Client: A proline sits in a loop beside the strands of the site I am asking about. The target is the head-to-tail stopper from Actinomycetes, or possibly one domain of it: MIGRLYQQQVTIEPFTGEGANGALYGAAVTVRCRVQEAETYKRGRDGSADRHEVTETTTVYMPLATECPPRSRITLPSGQVGTATEVHRRAVPARMAHLEVHVV

The starting binder is a nanobody, numbered sequentially rather than by an antibody scheme: QVQLQESGGGLVEAGGSLRLSCLGSGLISSLIWLGWFRQAPGKEREFVASIPSGGDTTNYADSVKGRFTISRDNAKNTVYLQMSSLKPEDTAVYYCAGRPSGRNLVWGQGTQVTVSS

Predicted starting complex, target first:
Amino acid sequence: MIGRLYQQQVTIEPFTGEGANGALYGAAVTVRCRVQEAETYKRGRDGSADRHEVTETTTVYMPLATECPPRSRITLPSGQVGTATEVHRRAVPARMAHLEVHVV
Amino acid sequence: QVQLQESGGGLVEAGGSLRLSCLGSGLISSLIWLGWFRQAPGKEREFVASIPSGGDTTNYADSVKGRFTISRDNAKNTVYLQMSSLKPEDTAVYYCAGRPSGRNLVWGQGTQVTVSS
Repeated sequence: MIGRLYQQQVTIEPFTGEGANGALYGAAVTVRCRVQEAETYKRGRDGSADRHEVTETTTVYMPLATECPPRSRITLPSGQVGTATEVHRRAVPARMAHLEVHVV
Repeated sequence: QVQLQESGGGLVEAGGSLRLSCLGSGLISSLIWLGWFRQAPGKEREFVASIPSGGDTTNYADSVKGRFTISRDNAKNTVYLQMSSLKPEDTAVYYCAGRPSGRNLVWGQGTQVTVSS
């Protein structure tokens, strides 16, 4: 059901722990997903100038069984590389089961 | 390490078609992401199209959707960009790029596409 909305793909290098030289990653796996980008607007402090600070947040929806722990490296369809920061399991209802992965 | 070499650029009239090729010196199937970028004079390099290693789900910039098609032939070790309905705004140097696992993008040297009105 929800998997039919997965028209995109990302590649995941799962975080597996800390080594002597920084983060360790497992083998890359490509998964079908939906990528949603949202802009977050912040008003500037200068008052009269309408300088808006845009902060992009990217959310990736993928199958629930996908191995994507926090700190995993994610290659987006655009080729940009981000890091999984929050991983939310949405298991109910079962037909809508997925991971919601926040990427920065 | 994989090296990428573009070809197929040239001068074409508006409304015309052109196919770009990107040949790898090592296996392109080892890259986790493959894509095309372009850079017009005085502009930043911009994303055009991509295809991930483990599938066939393509992604396109809005400006080229419906006109450009990316494809991959692993047996020929080549990525293609089929361009149709070309516009003067498509004039740019086109770059092939690939992402090895755990590393930065690898870039080709670019091929010039010029669309005359």

Consultant: That proline is the target's P77. Every structure and effect here is predicted, and none rests on a binding measurement. All mutations are in the binder, and each trial is compared with the parent, the best design up to that point.

Client: Does W33F, in CDR1, sacrifice binding strength?

Consultant: No, predicted strength is about preserved, and the parent stays. Tryptophan lies against the target's T75, P77, S78 and G79 and hydrogen-bonds to the P77 backbone. Phenylalanine has no donor for that bond and loses P77, but keeps the other contacts, which seem to suffice in this design.

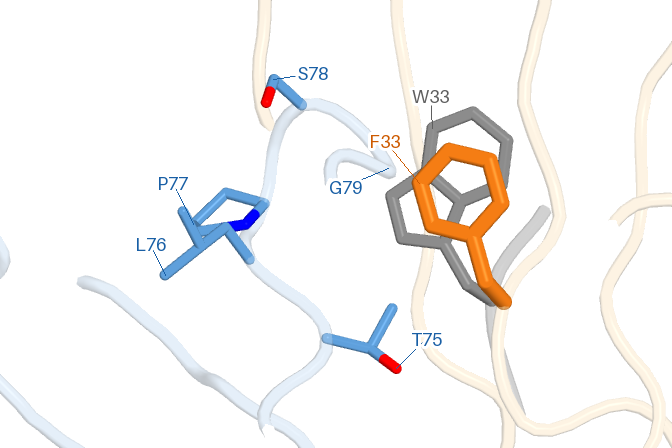
W33F beside target T75 to G79, with the old side chain gray, the new one orange and target residues blue. Here and below, any dashes link polar atoms that lie close in one sampled model; the text goes by what most predictions agree on, which may be fewer bonds.

Client: What would you expect from I32F, next door?

Consultant: Expect weaker binding, so it is dropped. Isoleucine rests on the target's T11, while the phenylalanine variant cannot be placed reliably. The ring may be too bulky there.

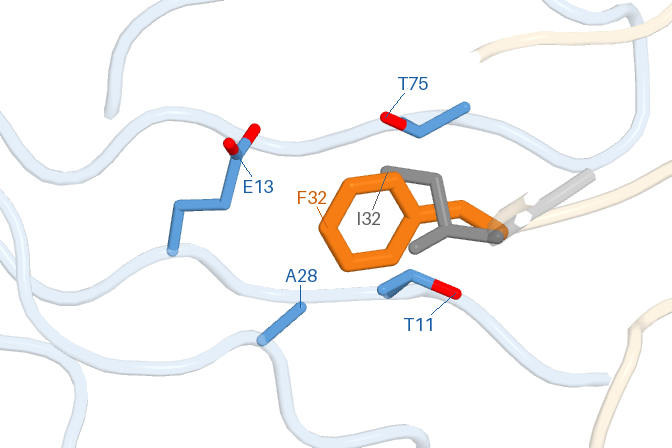
I32F laid onto the parent's pose, near target T11, E13, A28 and T75.

Client: Does I32V/G55E bind more tightly than the parent?

Consultant: No, predicted binding is weaker, and the parent stays. Before the change, I32 touches the target's T11 and G55, in CDR2, grazes Q9. Afterward, no dependable binding arrangement emerges. Either the shorter valine or the added glutamate could be responsible.

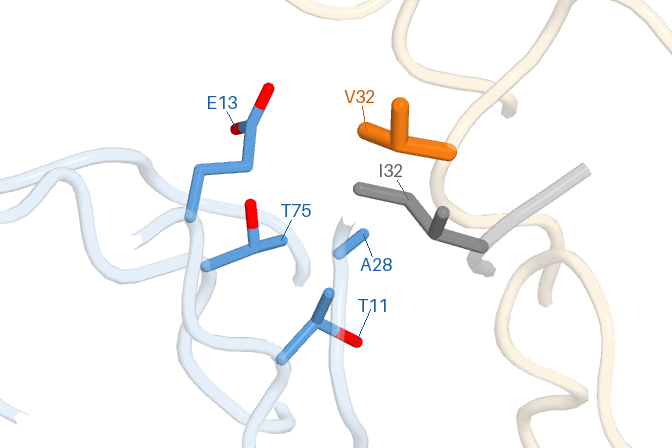
I32V near target T11, E13, A28 and T75.

Client: Does G102E, in CDR3, cost any strength?

Consultant: No, modelled strength is about the same, and the mutation is not kept. The glycine's backbone hydrogen bond to the target's E13 disappears, and glutamate finds no steady partner. The binder's S101 gains a backbone bond to the target's R73, which may compensate.

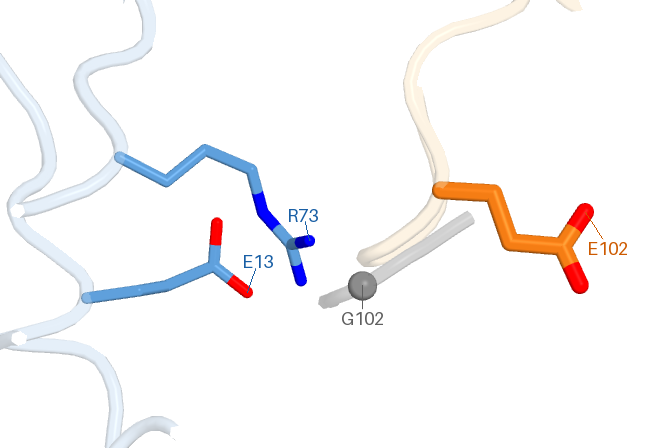
G102E near target E13 and R73.

Client: What should I expect from I32L/P52F?

Consultant: Expect stronger binding, and this becomes the parent. Leucine keeps the target's T11 and adds A28. In CDR2, P52 reaches only Q9 and T30, whereas phenylalanine also covers V10, T11, T75 and P77. The ring plausibly fills a patch spanning strands and loop, where even the threonines offer methyl groups to lean on. Because the mutations arrive together, neither can take the credit alone.

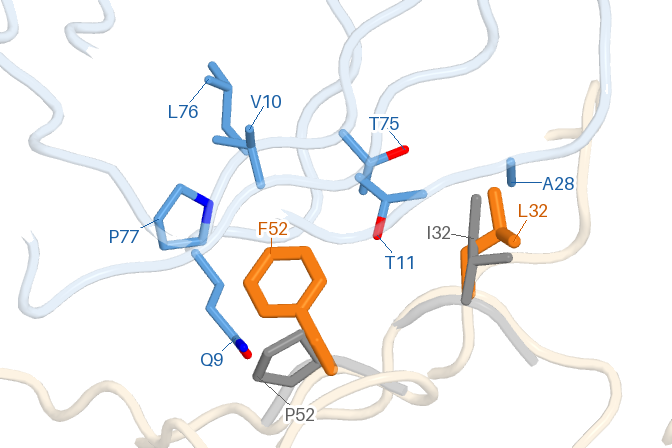
I32L/P52F among target Q9, V10, T11, A28 and T75 to P77.

Client: Does N59T, in CDR2, bind more tightly than this new parent?

Consultant: Yes, it is predicted to bind far more tightly and is carried forward. Both side chains touch the target's P77, so the local contacts hardly explain the gain, though threonine's methyl may suit a proline ring better than an amide does.

The wider interface also shifts. The binder's F52 reaches L76, S101 hydrogen-bonds to R73, and L32 leaves A28. The binder's R99 bonds to the G79 backbone while moving away from T75 and the like-charged R73, perhaps easing repulsion.

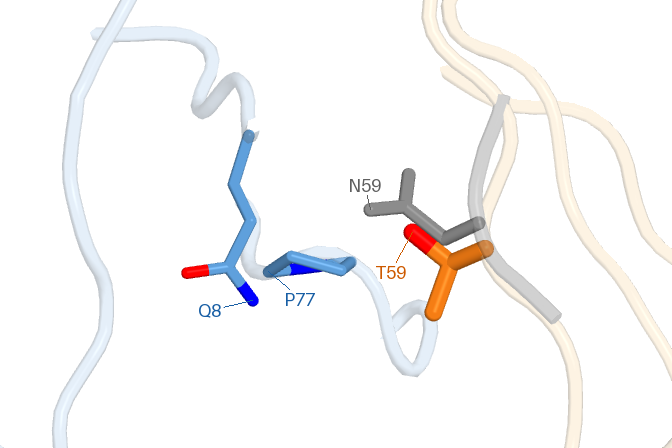
N59T beside target Q8 and P77.

Client: Does T57I, in the same loop, sacrifice strength?

Consultant: No, predicted strength improves, making this the parent. Threonine contacts the target's Q8 and Q9, with hydrogen bonds to Q9 and R32. Isoleucine gives up the side-chain bonds, keeps the backbone bond to Q9, and lies against Q7, Q8, Q9 and R32. The binder's D56 gains a backbone bond to Q9 too. Glutamine and arginine have hydrocarbon stems, and covering them seems worth more here than the hydroxyl's bonds.

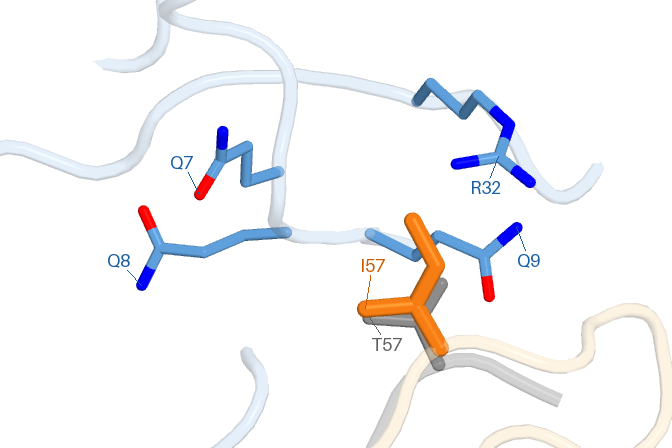
T57I among target Q7, Q8, Q9 and R32.

Client: What would you expect if F52Y were applied?

Consultant: Expect much weaker binding, so F52 stays. Phenylalanine nestles among the target's Q9 to T11, T30 and T75 to P77, but the tyrosine variant has no trustworthy placement. Its added hydroxyl may lack room or a bonding partner.

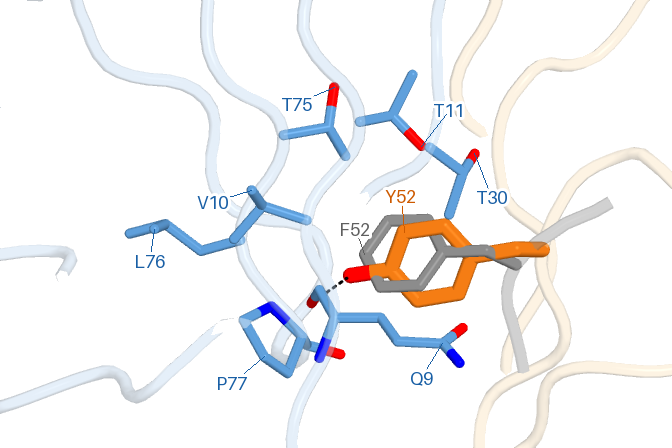
F52Y among target Q9 to T11, T30 and T75 to P77.

Client: Does F52T bind more tightly than the parent?

Consultant: No, computed binding is far weaker, and it is set aside. The ring's broad contact gives way to an uncertain arrangement. A small polar side chain probably leaves the patch underfilled, although the starting design manages with proline.

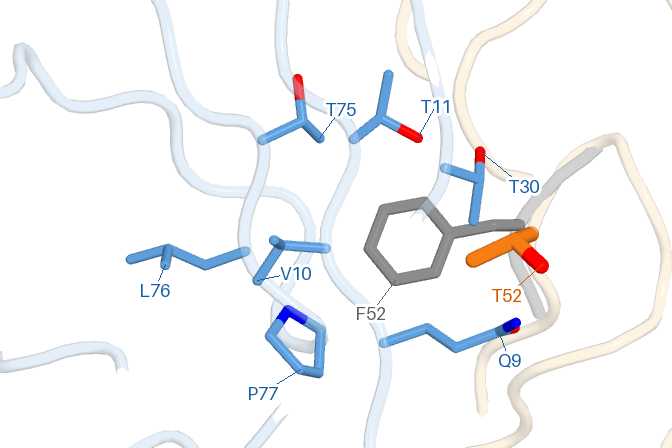
F52T laid onto the parent's pose, near target Q9 to T11, T30 and T75 to P77.

Client: Does W33F sacrifice strength in the current parent?

Consultant: Yes, a great deal in the prediction, so W33 stays. As before, phenylalanine keeps the target's T75, S78 and G79 but loses P77 and its hydrogen bond. This time the binder's D56 and I57 also lose their backbone bonds to Q9, and R99 loses its bond to G79. New contacts from L32 to A28 and G102 to E13 evidently fall short. Tryptophan may hold the improved interface in register, so a mutation tolerated in one design can be costly in another.

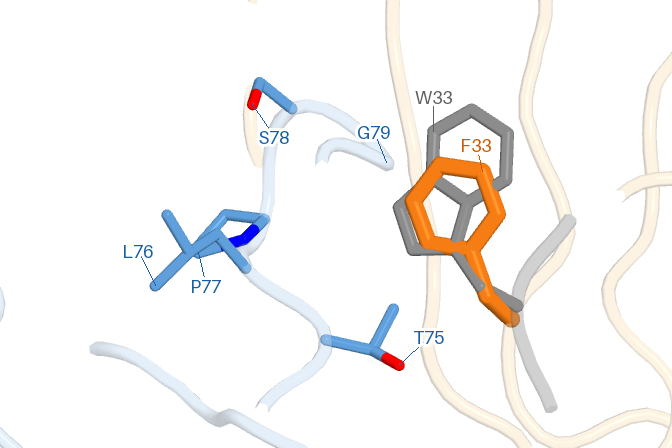
W33F beside target T75 to G79.

Client: What do you expect of G55Q?

Consultant: Expect far weaker binding, and the parent stands. Glycine skims the target's Q9 and T30, and glutamine adds only a faint touch on R32. Meanwhile the binder's D56 loses its backbone bond to Q9, and I57 loses Q7. Glycine permits backbone angles that other residues resist, which this loop may need. That would also fit the earlier I32V/G55E result.

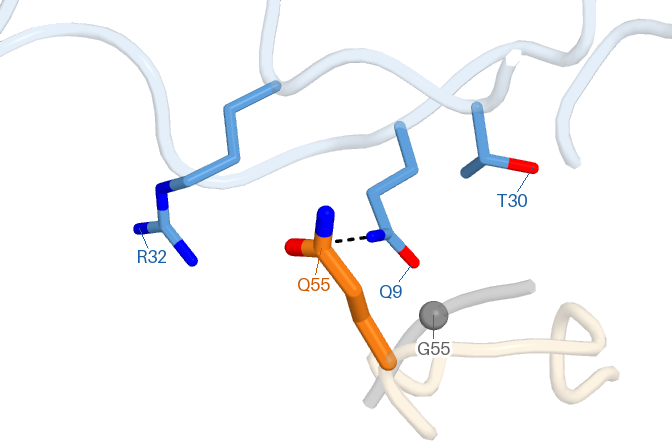
G55Q near target Q9, T30 and R32.

Client: Does S50H/F52H, both in CDR2, bind more tightly?

Consultant: No, predicted binding is much weaker, and neither is kept. In the parent, S50 hydrogen-bonds to the target's P77 backbone beside the patch under F52. With both histidines, the complex is poorly defined. Crowding at 50 or a more polar ring at 52 could each be the cause.

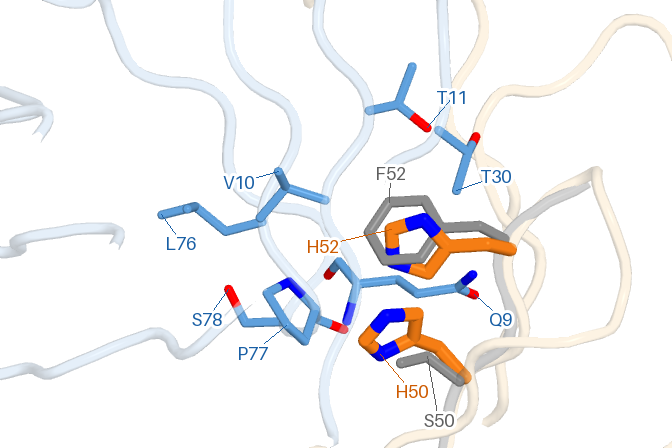
S50H/F52H laid onto the parent's pose, near target Q9 to T11, T30 and L76 to S78.

Client: Does F52L/S101R give up strength?

Consultant: Yes, modelled strength falls sharply, so the parent remains. The pair replaces the ring at 52 and the serine that hydrogen-bonds to the target's E13 and R73, and no convincing placement results. Arginine might attract E13 yet repel R73, but this trial cannot separate the mutations.

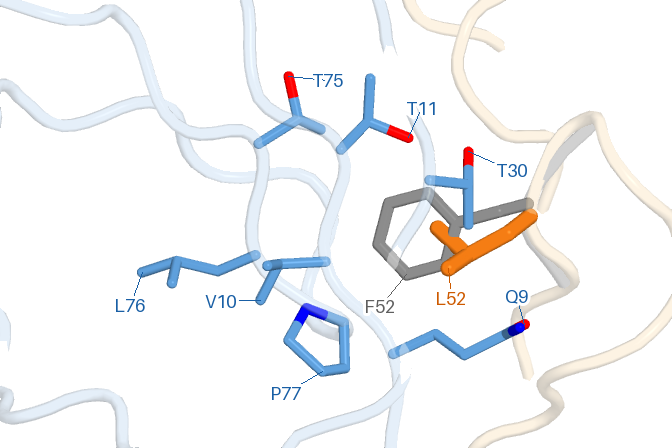
F52L laid onto the parent's pose, near target Q9 to T11, T30 and T75 to P77.

Client: What would you expect from R99L, in CDR3?

Consultant: Expect much weaker binding, so R99 is retained. Arginine rests against the target's V81 and hydrogen-bonds to the G79 backbone. The leucine variant has no reliable position on the target. Being shorter and unable to donate that bond, leucine probably cannot secure this edge.

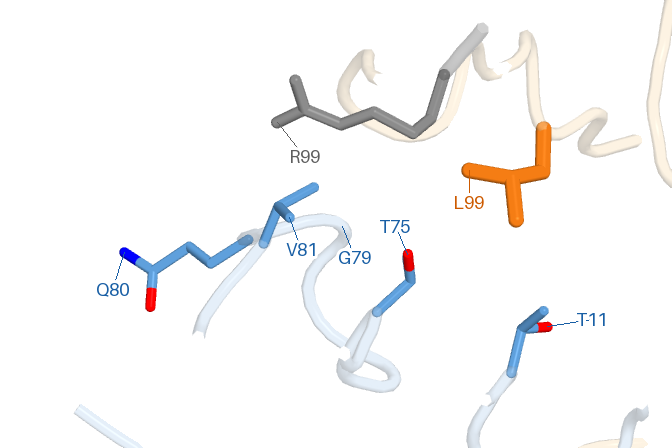
R99L near target T11, T75 and G79 to V81.

Client: Does F52L alone bind more tightly than the parent?

Consultant: No, it is predicted to bind far more weakly and is discarded. Again the ring's contacts give way to an unresolved complex. Hydrophobicity alone seems insufficient, as branched leucine lacks a broad, flat face. This mutation could account for the F52L/S101R result by itself.

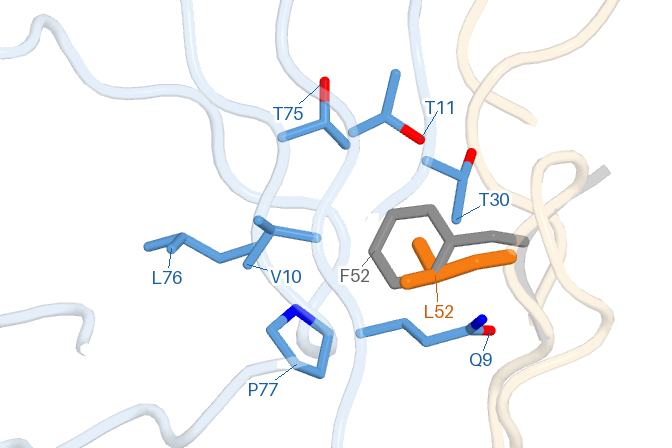
F52L laid onto the parent's pose, near target Q9 to T11, T30 and T75 to P77.

Client: Does S101D/L105D, both in CDR3, sacrifice strength?

Consultant: Yes, the predicted loss is large, and the parent holds. Serine's hydrogen bonds to the target's E13 and R73 dwindle to glancing contact, and position 105 loses its light touch on G79. The binder's D56 also loses its backbone bond to Q9, although L32 gains A28 and G102 bonds to E13. Aspartate at 101 may be repelled by E13, but L105D could share the blame.

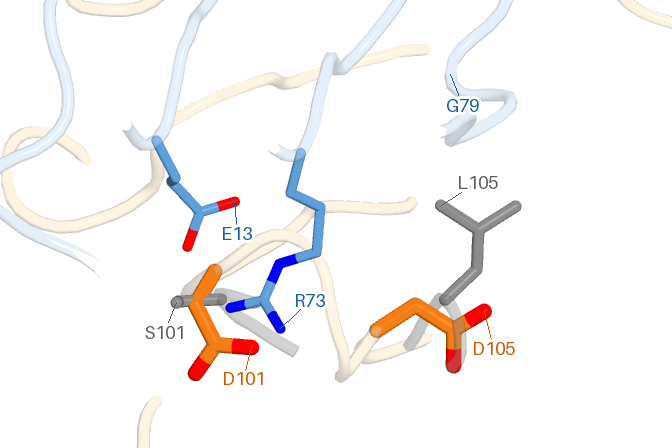
S101D/L105D near target E13, R73 and G79.

Client: What should I expect from F52L/S101P?

Consultant: Expect far weaker binding, leaving the parent unchanged. The ring and the serine hydroxyl that bridges the target's E13 and R73 are both gone, and the variant cannot be placed with confidence. Since F52L is so costly alone, proline's own effect remains unknown.

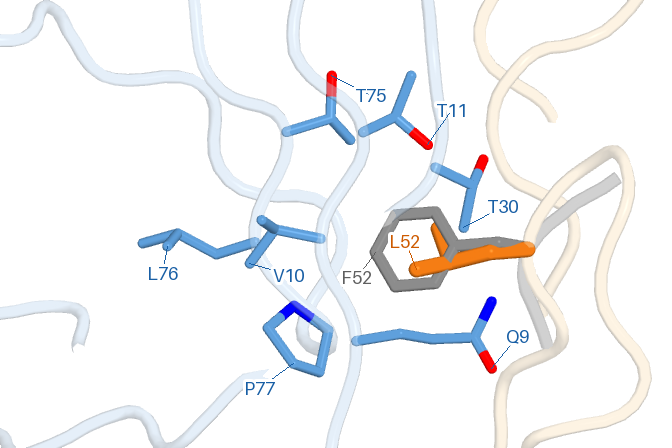
F52L among target Q9 to T11, T30 and T75 to P77.

Client: Which design is best overall?

Consultant: It is I32L/P52F/T57I/N59T, which has a confidently modelled interface and is predicted to bind far better than the start: QVQLQESGGGLVEAGGSLRLSCLGSGLISSLLWLGWFRQAPGKEREFVASIFSGGDITTYADSVKGRFTISRDNAKNTVYLQMSSLKPEDTAVYYCAGRPSGRNLVWGQGTQVTVSS

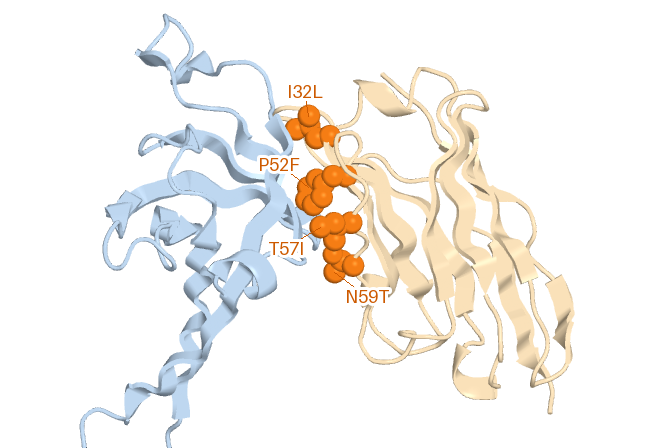
The whole final complex, with the target pale blue, the binder pale orange and side chains that differ from the start as orange spheres.

Client: So what does this target want from a binder?

Consultant: The predictions favor surrounding the target's P77 and its loop. On the binder, that means tryptophan at 33 and serine at 50 bonding to the proline's backbone, threonine at 59 against the proline, and framework F47 on S78. Phenylalanine at 52 spans from that loop to the strands.

Along the strands, they favor aliphatic side chains, with leucine at 32 on the target's T11 and E13, and isoleucine at 57 across Q7 to Q9 and R32. Polar contacts complete the interface. The binder's D56 forms a salt bridge with R32 and, like I57, a backbone bond to Q9, while R99 reaches the G79 backbone and S101 bridges E13 and R73.

They disfavor tyrosine, threonine or leucine in place of F52, phenylalanine at 32, glutamine for G55, leucine for R99 and, in the improved design, phenylalanine for W33. Replacements at 50, 101 and 105 fare poorly only as parts of pairs, so their individual effects remain open.